# Design review: a minibinder against a fungal TUDOR domain protein

A valine in a glycine-rich loop marks this site, touched from two helices of the starting binder. The target is the hypervirulence associated protein TUDOR domain-containing protein from Dikarya, possibly a single domain of it, and the binder is a 70-residue minibinder. All structures and outcomes here are computed, with nothing measured in a lab.

Target sequence: MAPAYKVGDTVRYKPVGGPDSNTSESVGTIKSVLTEPGNQAGRNVDASEDDPRYEIENNNTGKTSTIYESNILGKA

Starting design: SNRARQEKIKERVFLKAVALFRQQVRKQGSSAAAKKRIAKEVRRVIRRDMAGQSKQARQDVLDAFDDQPW

In silico complex, binder last:
Amino acid sequence: MAPAYKVGDTVRYKPVGGPDSNTSESVGTIKSVLTEPGNQAGRNVDASEDDPRYEIENNNTGKTSTIYESNILGKA
Amino acid sequence: SNRARQEKIKERVFLKAVALFRQQVRKQGSSAAAKKRIAKEVRRVIRRDMAGQSKQARQDVLDAFDDQPW
């Protein structure tokens, strides 16, 4: 399946806990997408076609993290 | 599912870490030096609480903690 988001999209996401969690939301810009295990933000990360992983730059802090699609709430 | 369980563990550890950080700032003060010292201790707690989880899951919680507007 194609990833739901692409490089340049601004998204709302929960870095920890997913959509049903009681953790805070962040807003960020997608920098890269993986659909299989690979490297993002200098780390080896797991990814699949069923749950792609995104390198996201937090718009407020400027810090980069790697986020599963299932933790993305939608485009901002 | 296993994914949902892992997300719940990450959530629990993260929320505890945030609460601990805030508690320690109230006790030690909010100077840059105090926050740096407190963050180092909180990261140690995160690593301990995530010891039974994958390296990626542990790093996810550490990254989320470090990305907070402290």

Binder helix 1 runs along the loop holding that valine, target V16, while helix 3 faces target R43, R53 and K63. Target residues are always labelled as such; all others are the binder's. Each design mutates the incumbent, the best design so far.

## The acidic side chains of helices 1 and 3

D63R replaces a helix 3 aspartate that forms a salt bridge with target R43. Checked in silico, it looks like a downgrade from the starting design. No reliable pose emerges, but the likely cause is that two positive charges now meet where opposite charges paired.

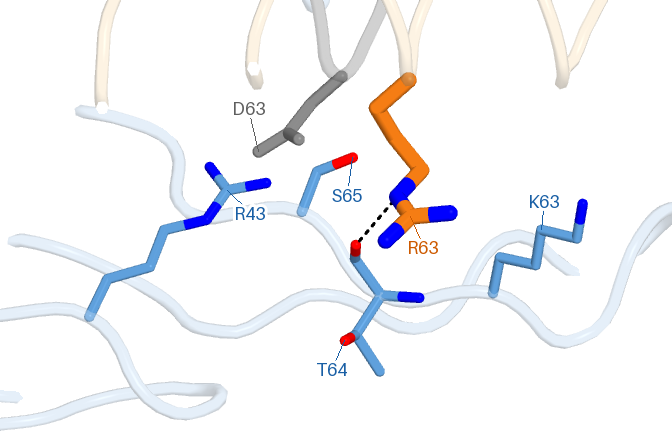
D63R near target R43 and K63, with the old side chain gray, the new one orange and target residues blue. The close-ups each come from a single predicted structure, whose polar contacts are dashed; the text counts only contacts that most of the models share.

E7H changes a helix 1 glutamate that hydrogen-bonds to the backbone of target G17. This variant is predicted to bind less tightly than the incumbent. Its placement is uncertain; a histidine ring may be unable to reproduce the reach and geometry of the carboxylate.

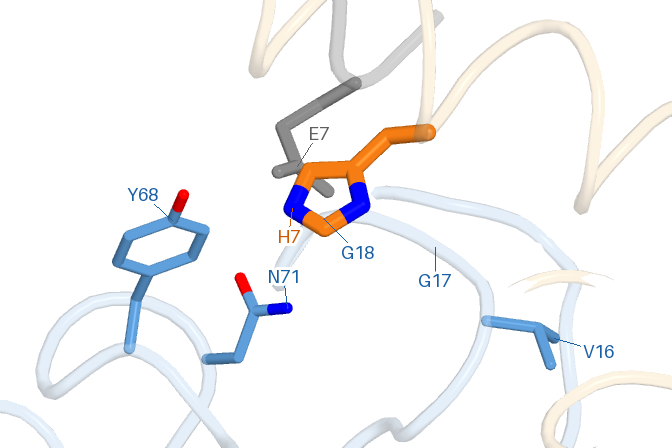
E7H beside target V16, G17 and N71.

D67N alters a helix 3 aspartate that touches and hydrogen-bonds to target N58 and T61. After this mutation, the binder is predicted to hold on far more tightly, and the design becomes the incumbent. N67 changes partners, resting against target K63 and bonding to the backbone of target T64. An amide can donate hydrogen bonds as well as accept them, which may suit this strand.

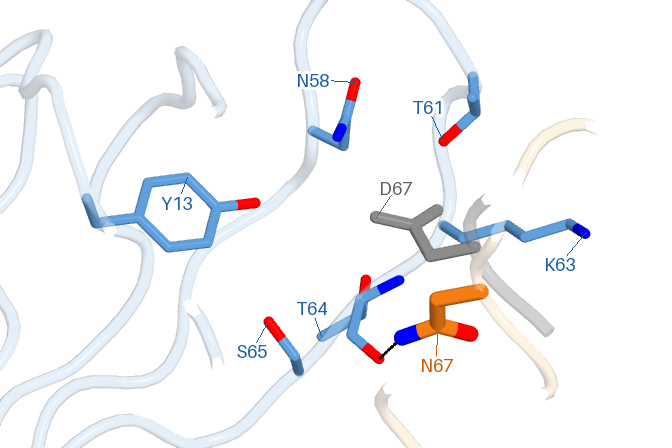
D67N among target N58, T61, K63 and T64.

## The N-terminal turns of helix 1

K10V replaces a lysine that lies against target V16. The predicted binding verdict is strongly unfavorable. V10 keeps that contact and Q56 gains a backbone hydrogen bond to target R43, but the bonds from E7 to target N71 and from N67 to target T64 disappear. Lysine's particular shape and charged tip may help seat the binder.

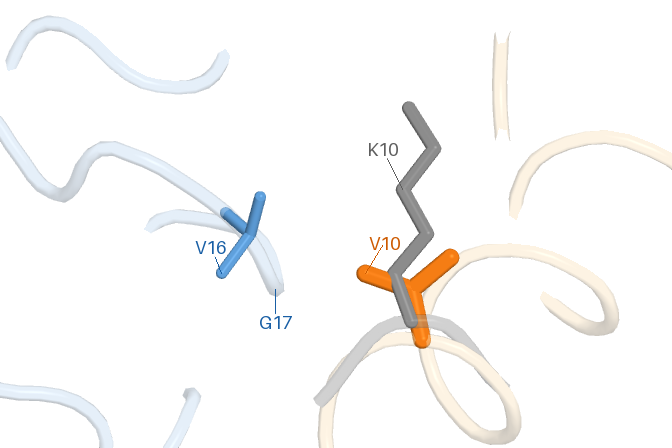
K10V next to target V16 and G17.

K10I puts a larger branched side chain in place of the same lysine on target V16. As a variant of the incumbent, it is a much weaker predicted binder. I10 still touches the valine, but E7 loses its bonds to target G17 and N71, and R3 stops packing against target D51. Hydrophobic contact alone seems not to replace what lysine supplies.

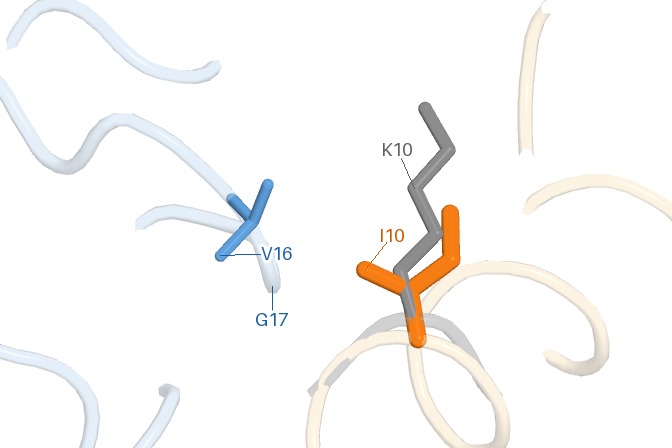
K10I next to target V16 and G17.

R3E reverses the charge of an arginine that salt-bridges target D51, leans on target Y68 and hydrogen-bonds to target S70. Checked in silico, it looks like a wash, and R3 stays. E3 sits near the like charge of target D51, while F14 gains target P15 and A64 moves there from target V16. The salt bridge may be worth little, or the repacking may offset its loss.

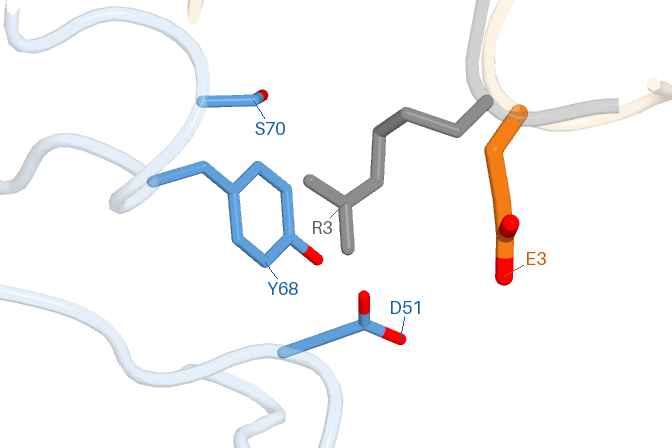
R3E facing target D51, Y68 and S70.

## Around the target's arginines and glycine loop

D60Q neutralizes a helix 3 aspartate that bridges target R43 and R53. This variant is predicted to bind far less tightly than the incumbent. It cannot be placed with confidence, but removing a charge shared by two arginines is a plausible cause.

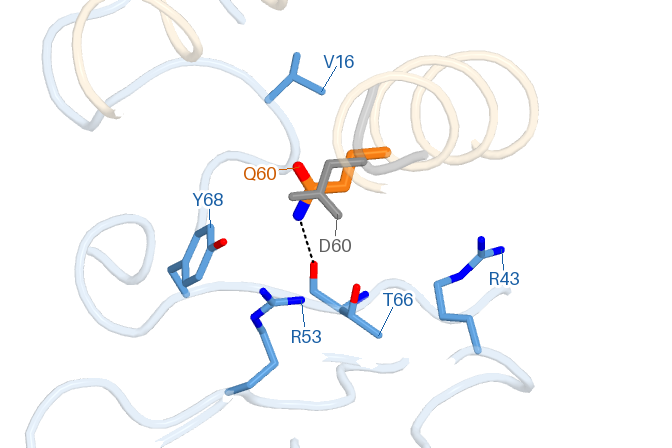
D60Q near target R43, R53 and Y68.

E7Y replaces the glutamate that now touches target G17 and hydrogen-bonds to both its backbone and target N71. After the mutation, the modelled hold is far looser than the incumbent's. There is no trustworthy pose to inspect. Together with E7H, it suggests that this spot prefers a flexible carboxylate to a ring.

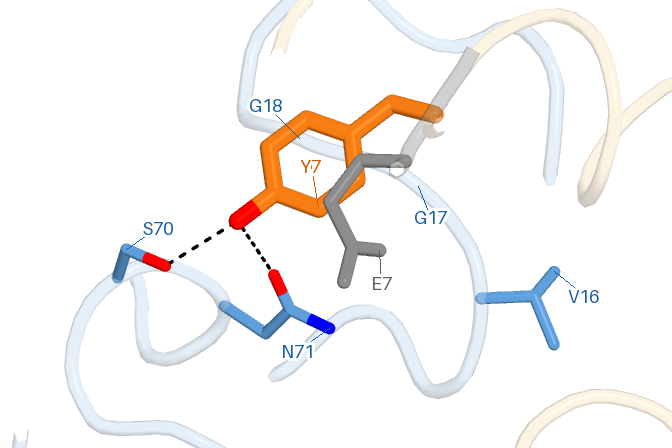
E7Y near target G17, G18 and N71.

Q59L changes a helix 3 glutamine resting on target R43. The computed binding verdict is favorable, and L59 joins N67 in the incumbent. Leucine keeps the contact and probably suits the aliphatic stretch of the arginine. Elsewhere, E11 gains target G17, F14 gains target P15, and A64 shifts from target V16 to target P15.

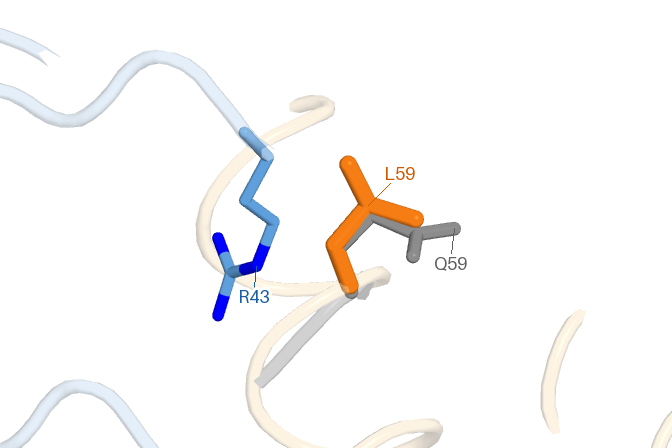
Q59L against target R43.

## Helix 2

R43K mutates the binder's own R43, which has no persistent contact with the target. As a variant of the incumbent, it is predicted to be about equally effective and is not kept. The lysine makes no lasting contact either, as might be expected of a conservative swap outside the interface.

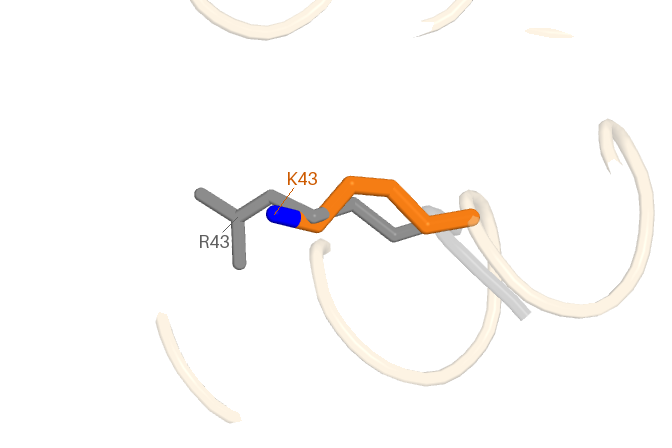
R43K on the binder, with no target residue near enough to draw.

## Helix 1 along the target loop

K10A trims the lysine that touches target V16 and, in this incumbent, lies near the like charge of target R53. Checked in silico, it looks like a large downgrade. A10 only grazes the valine, E7 loses both hydrogen bonds, and E11 leaves target G17. Any relief of repulsion appears outweighed by lost support for these contacts.

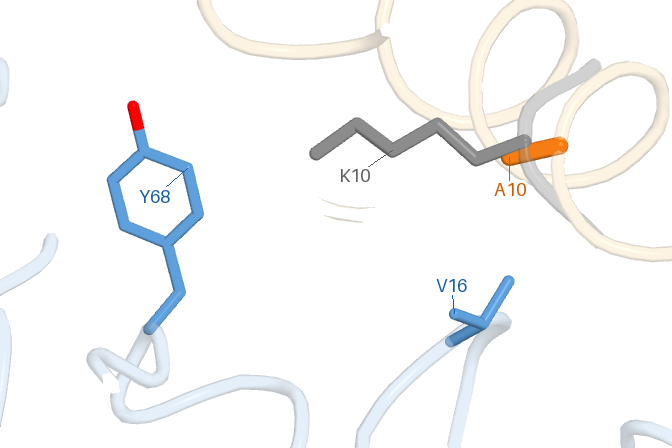
K10A with target V16 and Y68.

K8S shortens a lysine that hydrogen-bonds to the backbone of target G17. This variant is expected to bind less tightly than the incumbent. Serine makes no stable contact, probably because it cannot reach. E11 also loses target G17, F14 loses target P15, and N67 loses its bond to target T64.

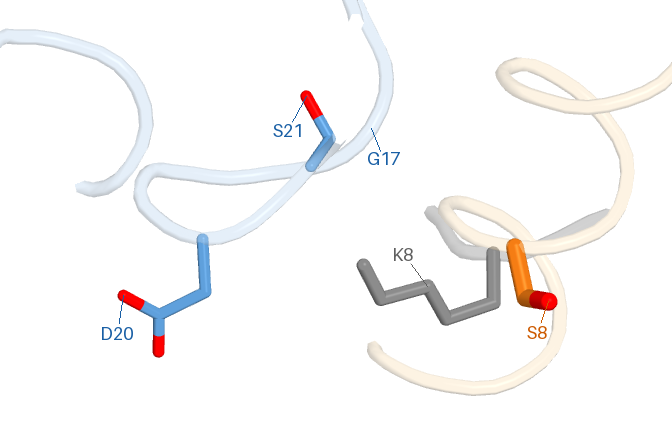
K8S near target G17, D20 and S21.

F14I replaces a ring that spans target P15, V16 and T23. After this change, the binder is predicted to hold on more loosely than the incumbent. I14 reaches only target V16, and neighbouring contacts shuffle, with A64 returning to that valine and Q56 leaving target V45. A broad aromatic face seems to cover the loop better than a compact branched group.

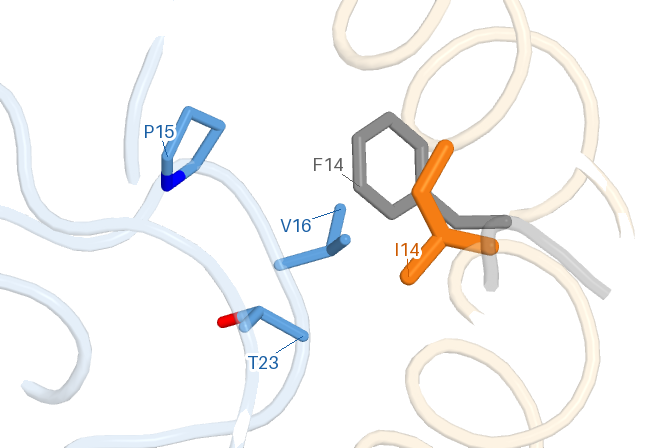
F14I against target P15, V16 and T23.

## The two ends of helix 3

A57N changes an alanine with no consistent target contact. The predicted binding verdict is favorable, and N57 is carried forward with L59 and N67. The asparagine has no consistent partner on the target either, so the contacts do not explain the gain.

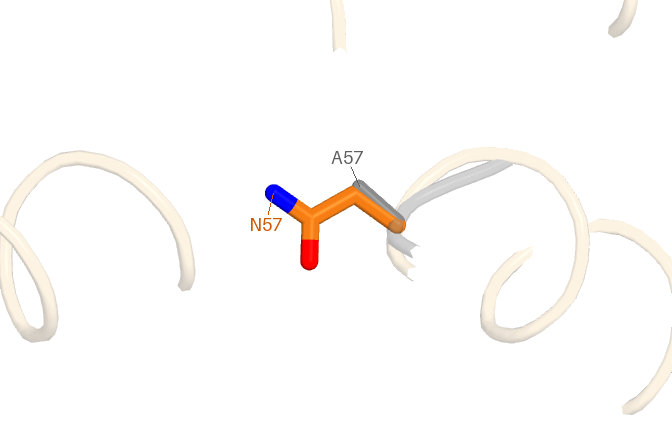
A57N, with no target residue close enough to show.

N67Q adds a methylene to the asparagine that touches target K63 and bonds to the backbone of target T64. As a variant of the incumbent, it is a far weaker binder in the model. Q67 keeps both interactions, but F14 and A64 leave target P15, and L15 leaves target N22. Accommodating the longer amide may displace the binder along the loop.

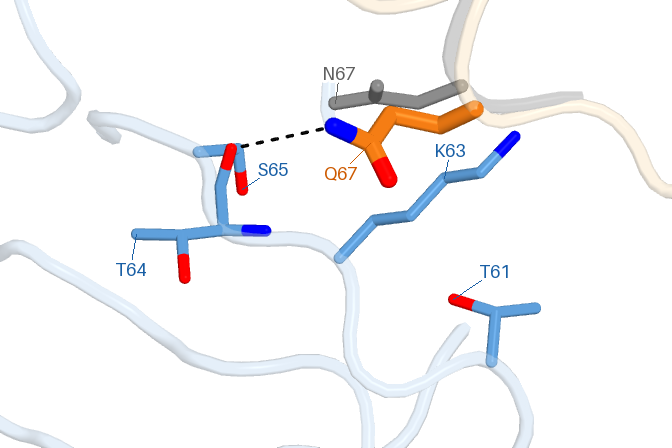
N67Q beside target K63, T64 and S65.

## Side chains facing the target loop

E11F replaces a helix 1 glutamate that touches target G17 and S21 and hydrogen-bonds to the backbone of target N22. Checked in silico, it looks like a major downgrade. The ring keeps the packing and adds target T23 but cannot make the hydrogen bond, and E7, F14 and L15 each lose a loop contact. Extra surface seems a poor trade for the carboxylate.

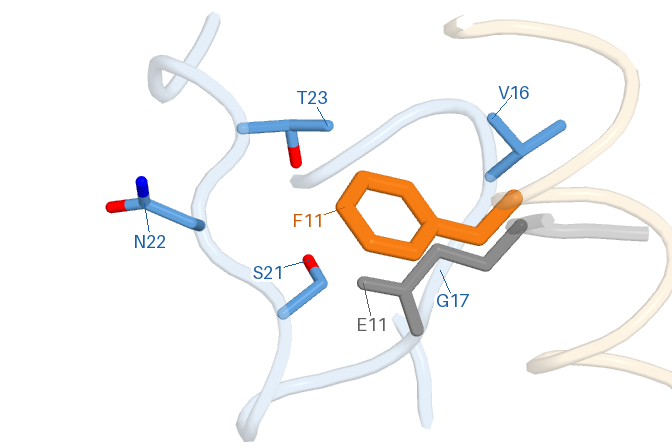
E11F along target G17, S21, N22 and T23.

K10R keeps the charge of the lysine on target V16 but enlarges its tip. This variant is predicted to bind far less tightly than the incumbent. R10 scarcely meets the valine, and E11, F14 and Q56 each lose a contact, though N67 gains a bond to target S65. With valine, isoleucine and alanine also disfavored, the position seems to need lysine's specific shape and chemistry.

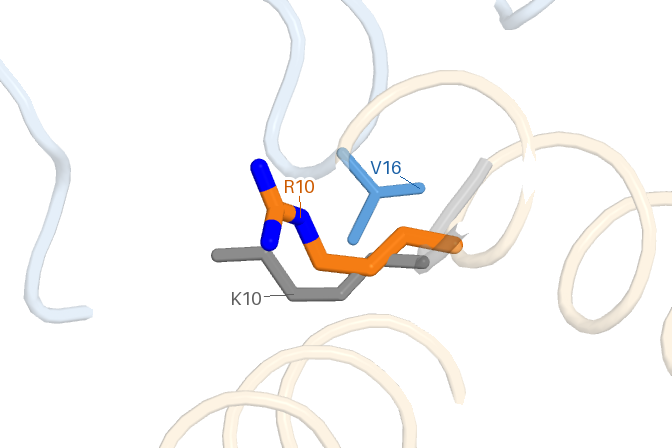
K10R next to target V16.

E11Q puts an amide on the glutamate that lies against target G17 and S21 and bonds to target N22. The computed binding verdict is strongly unfavorable. Like F11, Q11 keeps the packing and adds target T23 without the backbone bond, while F14 and A64 lose target P15. Since the size hardly changes, the carboxylate itself probably matters.

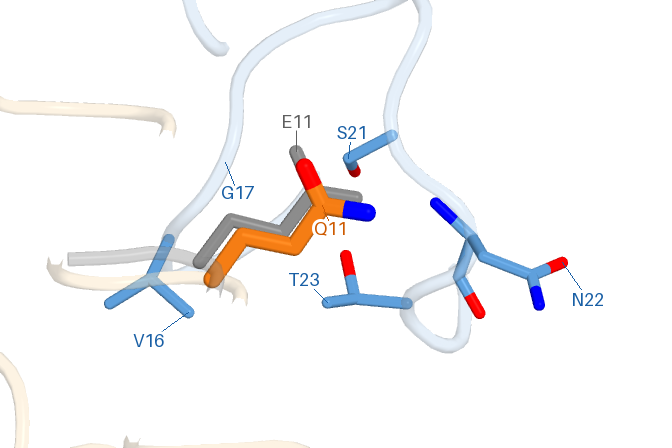
E11Q along target G17, S21, N22 and T23.

A64L enlarges a helix 3 alanine touching target P15. After the mutation, the binder is predicted to hold on about as tightly as the incumbent, which stays. L64 covers target P15 and V16 while F14 loses both, so one hydrophobic contact may simply substitute for another.

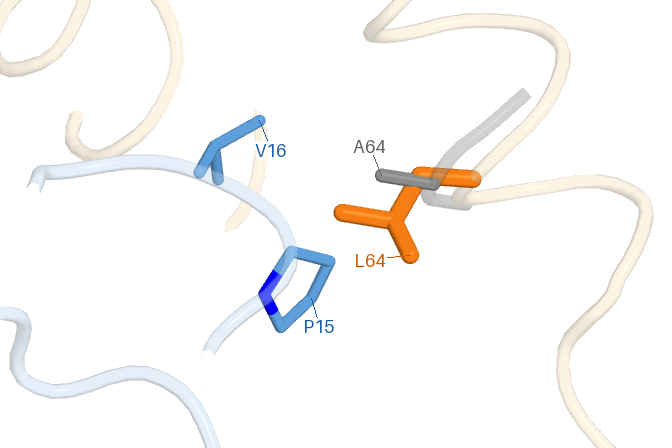
A64L against target P15 and V16.

## The interface as a whole

The best design is A57N/Q59L/D67N, with a confidently modelled interface and far better predicted binding than the start.

Final design: SNRARQEKIKERVFLKAVALFRQQVRKQGSSAAAKKRIAKEVRRVIRRDMAGQSKQNRLDVLDAFDNQPW

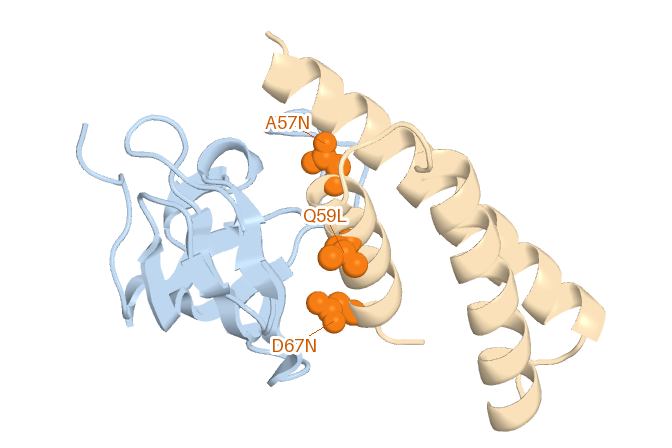
The final complex, with the target pale blue, the binder pale orange and the A57N/Q59L/D67N side chains as orange spheres.

Along the target loop, the predictions favor glutamates at binder positions 7 and 11 and a lysine at 8, all hydrogen-bonding to the target backbone. They also favor lysine specifically at 10, beside target V16, and phenylalanine at 14, spanning target P15, V16 and T23.

On helix 3, they favor aspartates at 60 and 63 opposite the target's arginines, leucine at 59 against target R43, and the short neutral amide of asparagine at 67. Asparagine at 57 helps for no evident reason. Binder positions 3, 43 and 64 each tolerate the one substitution tried, without gain.

The predictions argue against removing the negative charge at 7, 11, 60 or 63, shortening K8 or giving up the ring of F14. Even conservative swaps deserve caution, since K10R, E11Q and N67Q each carry a large predicted cost in binding.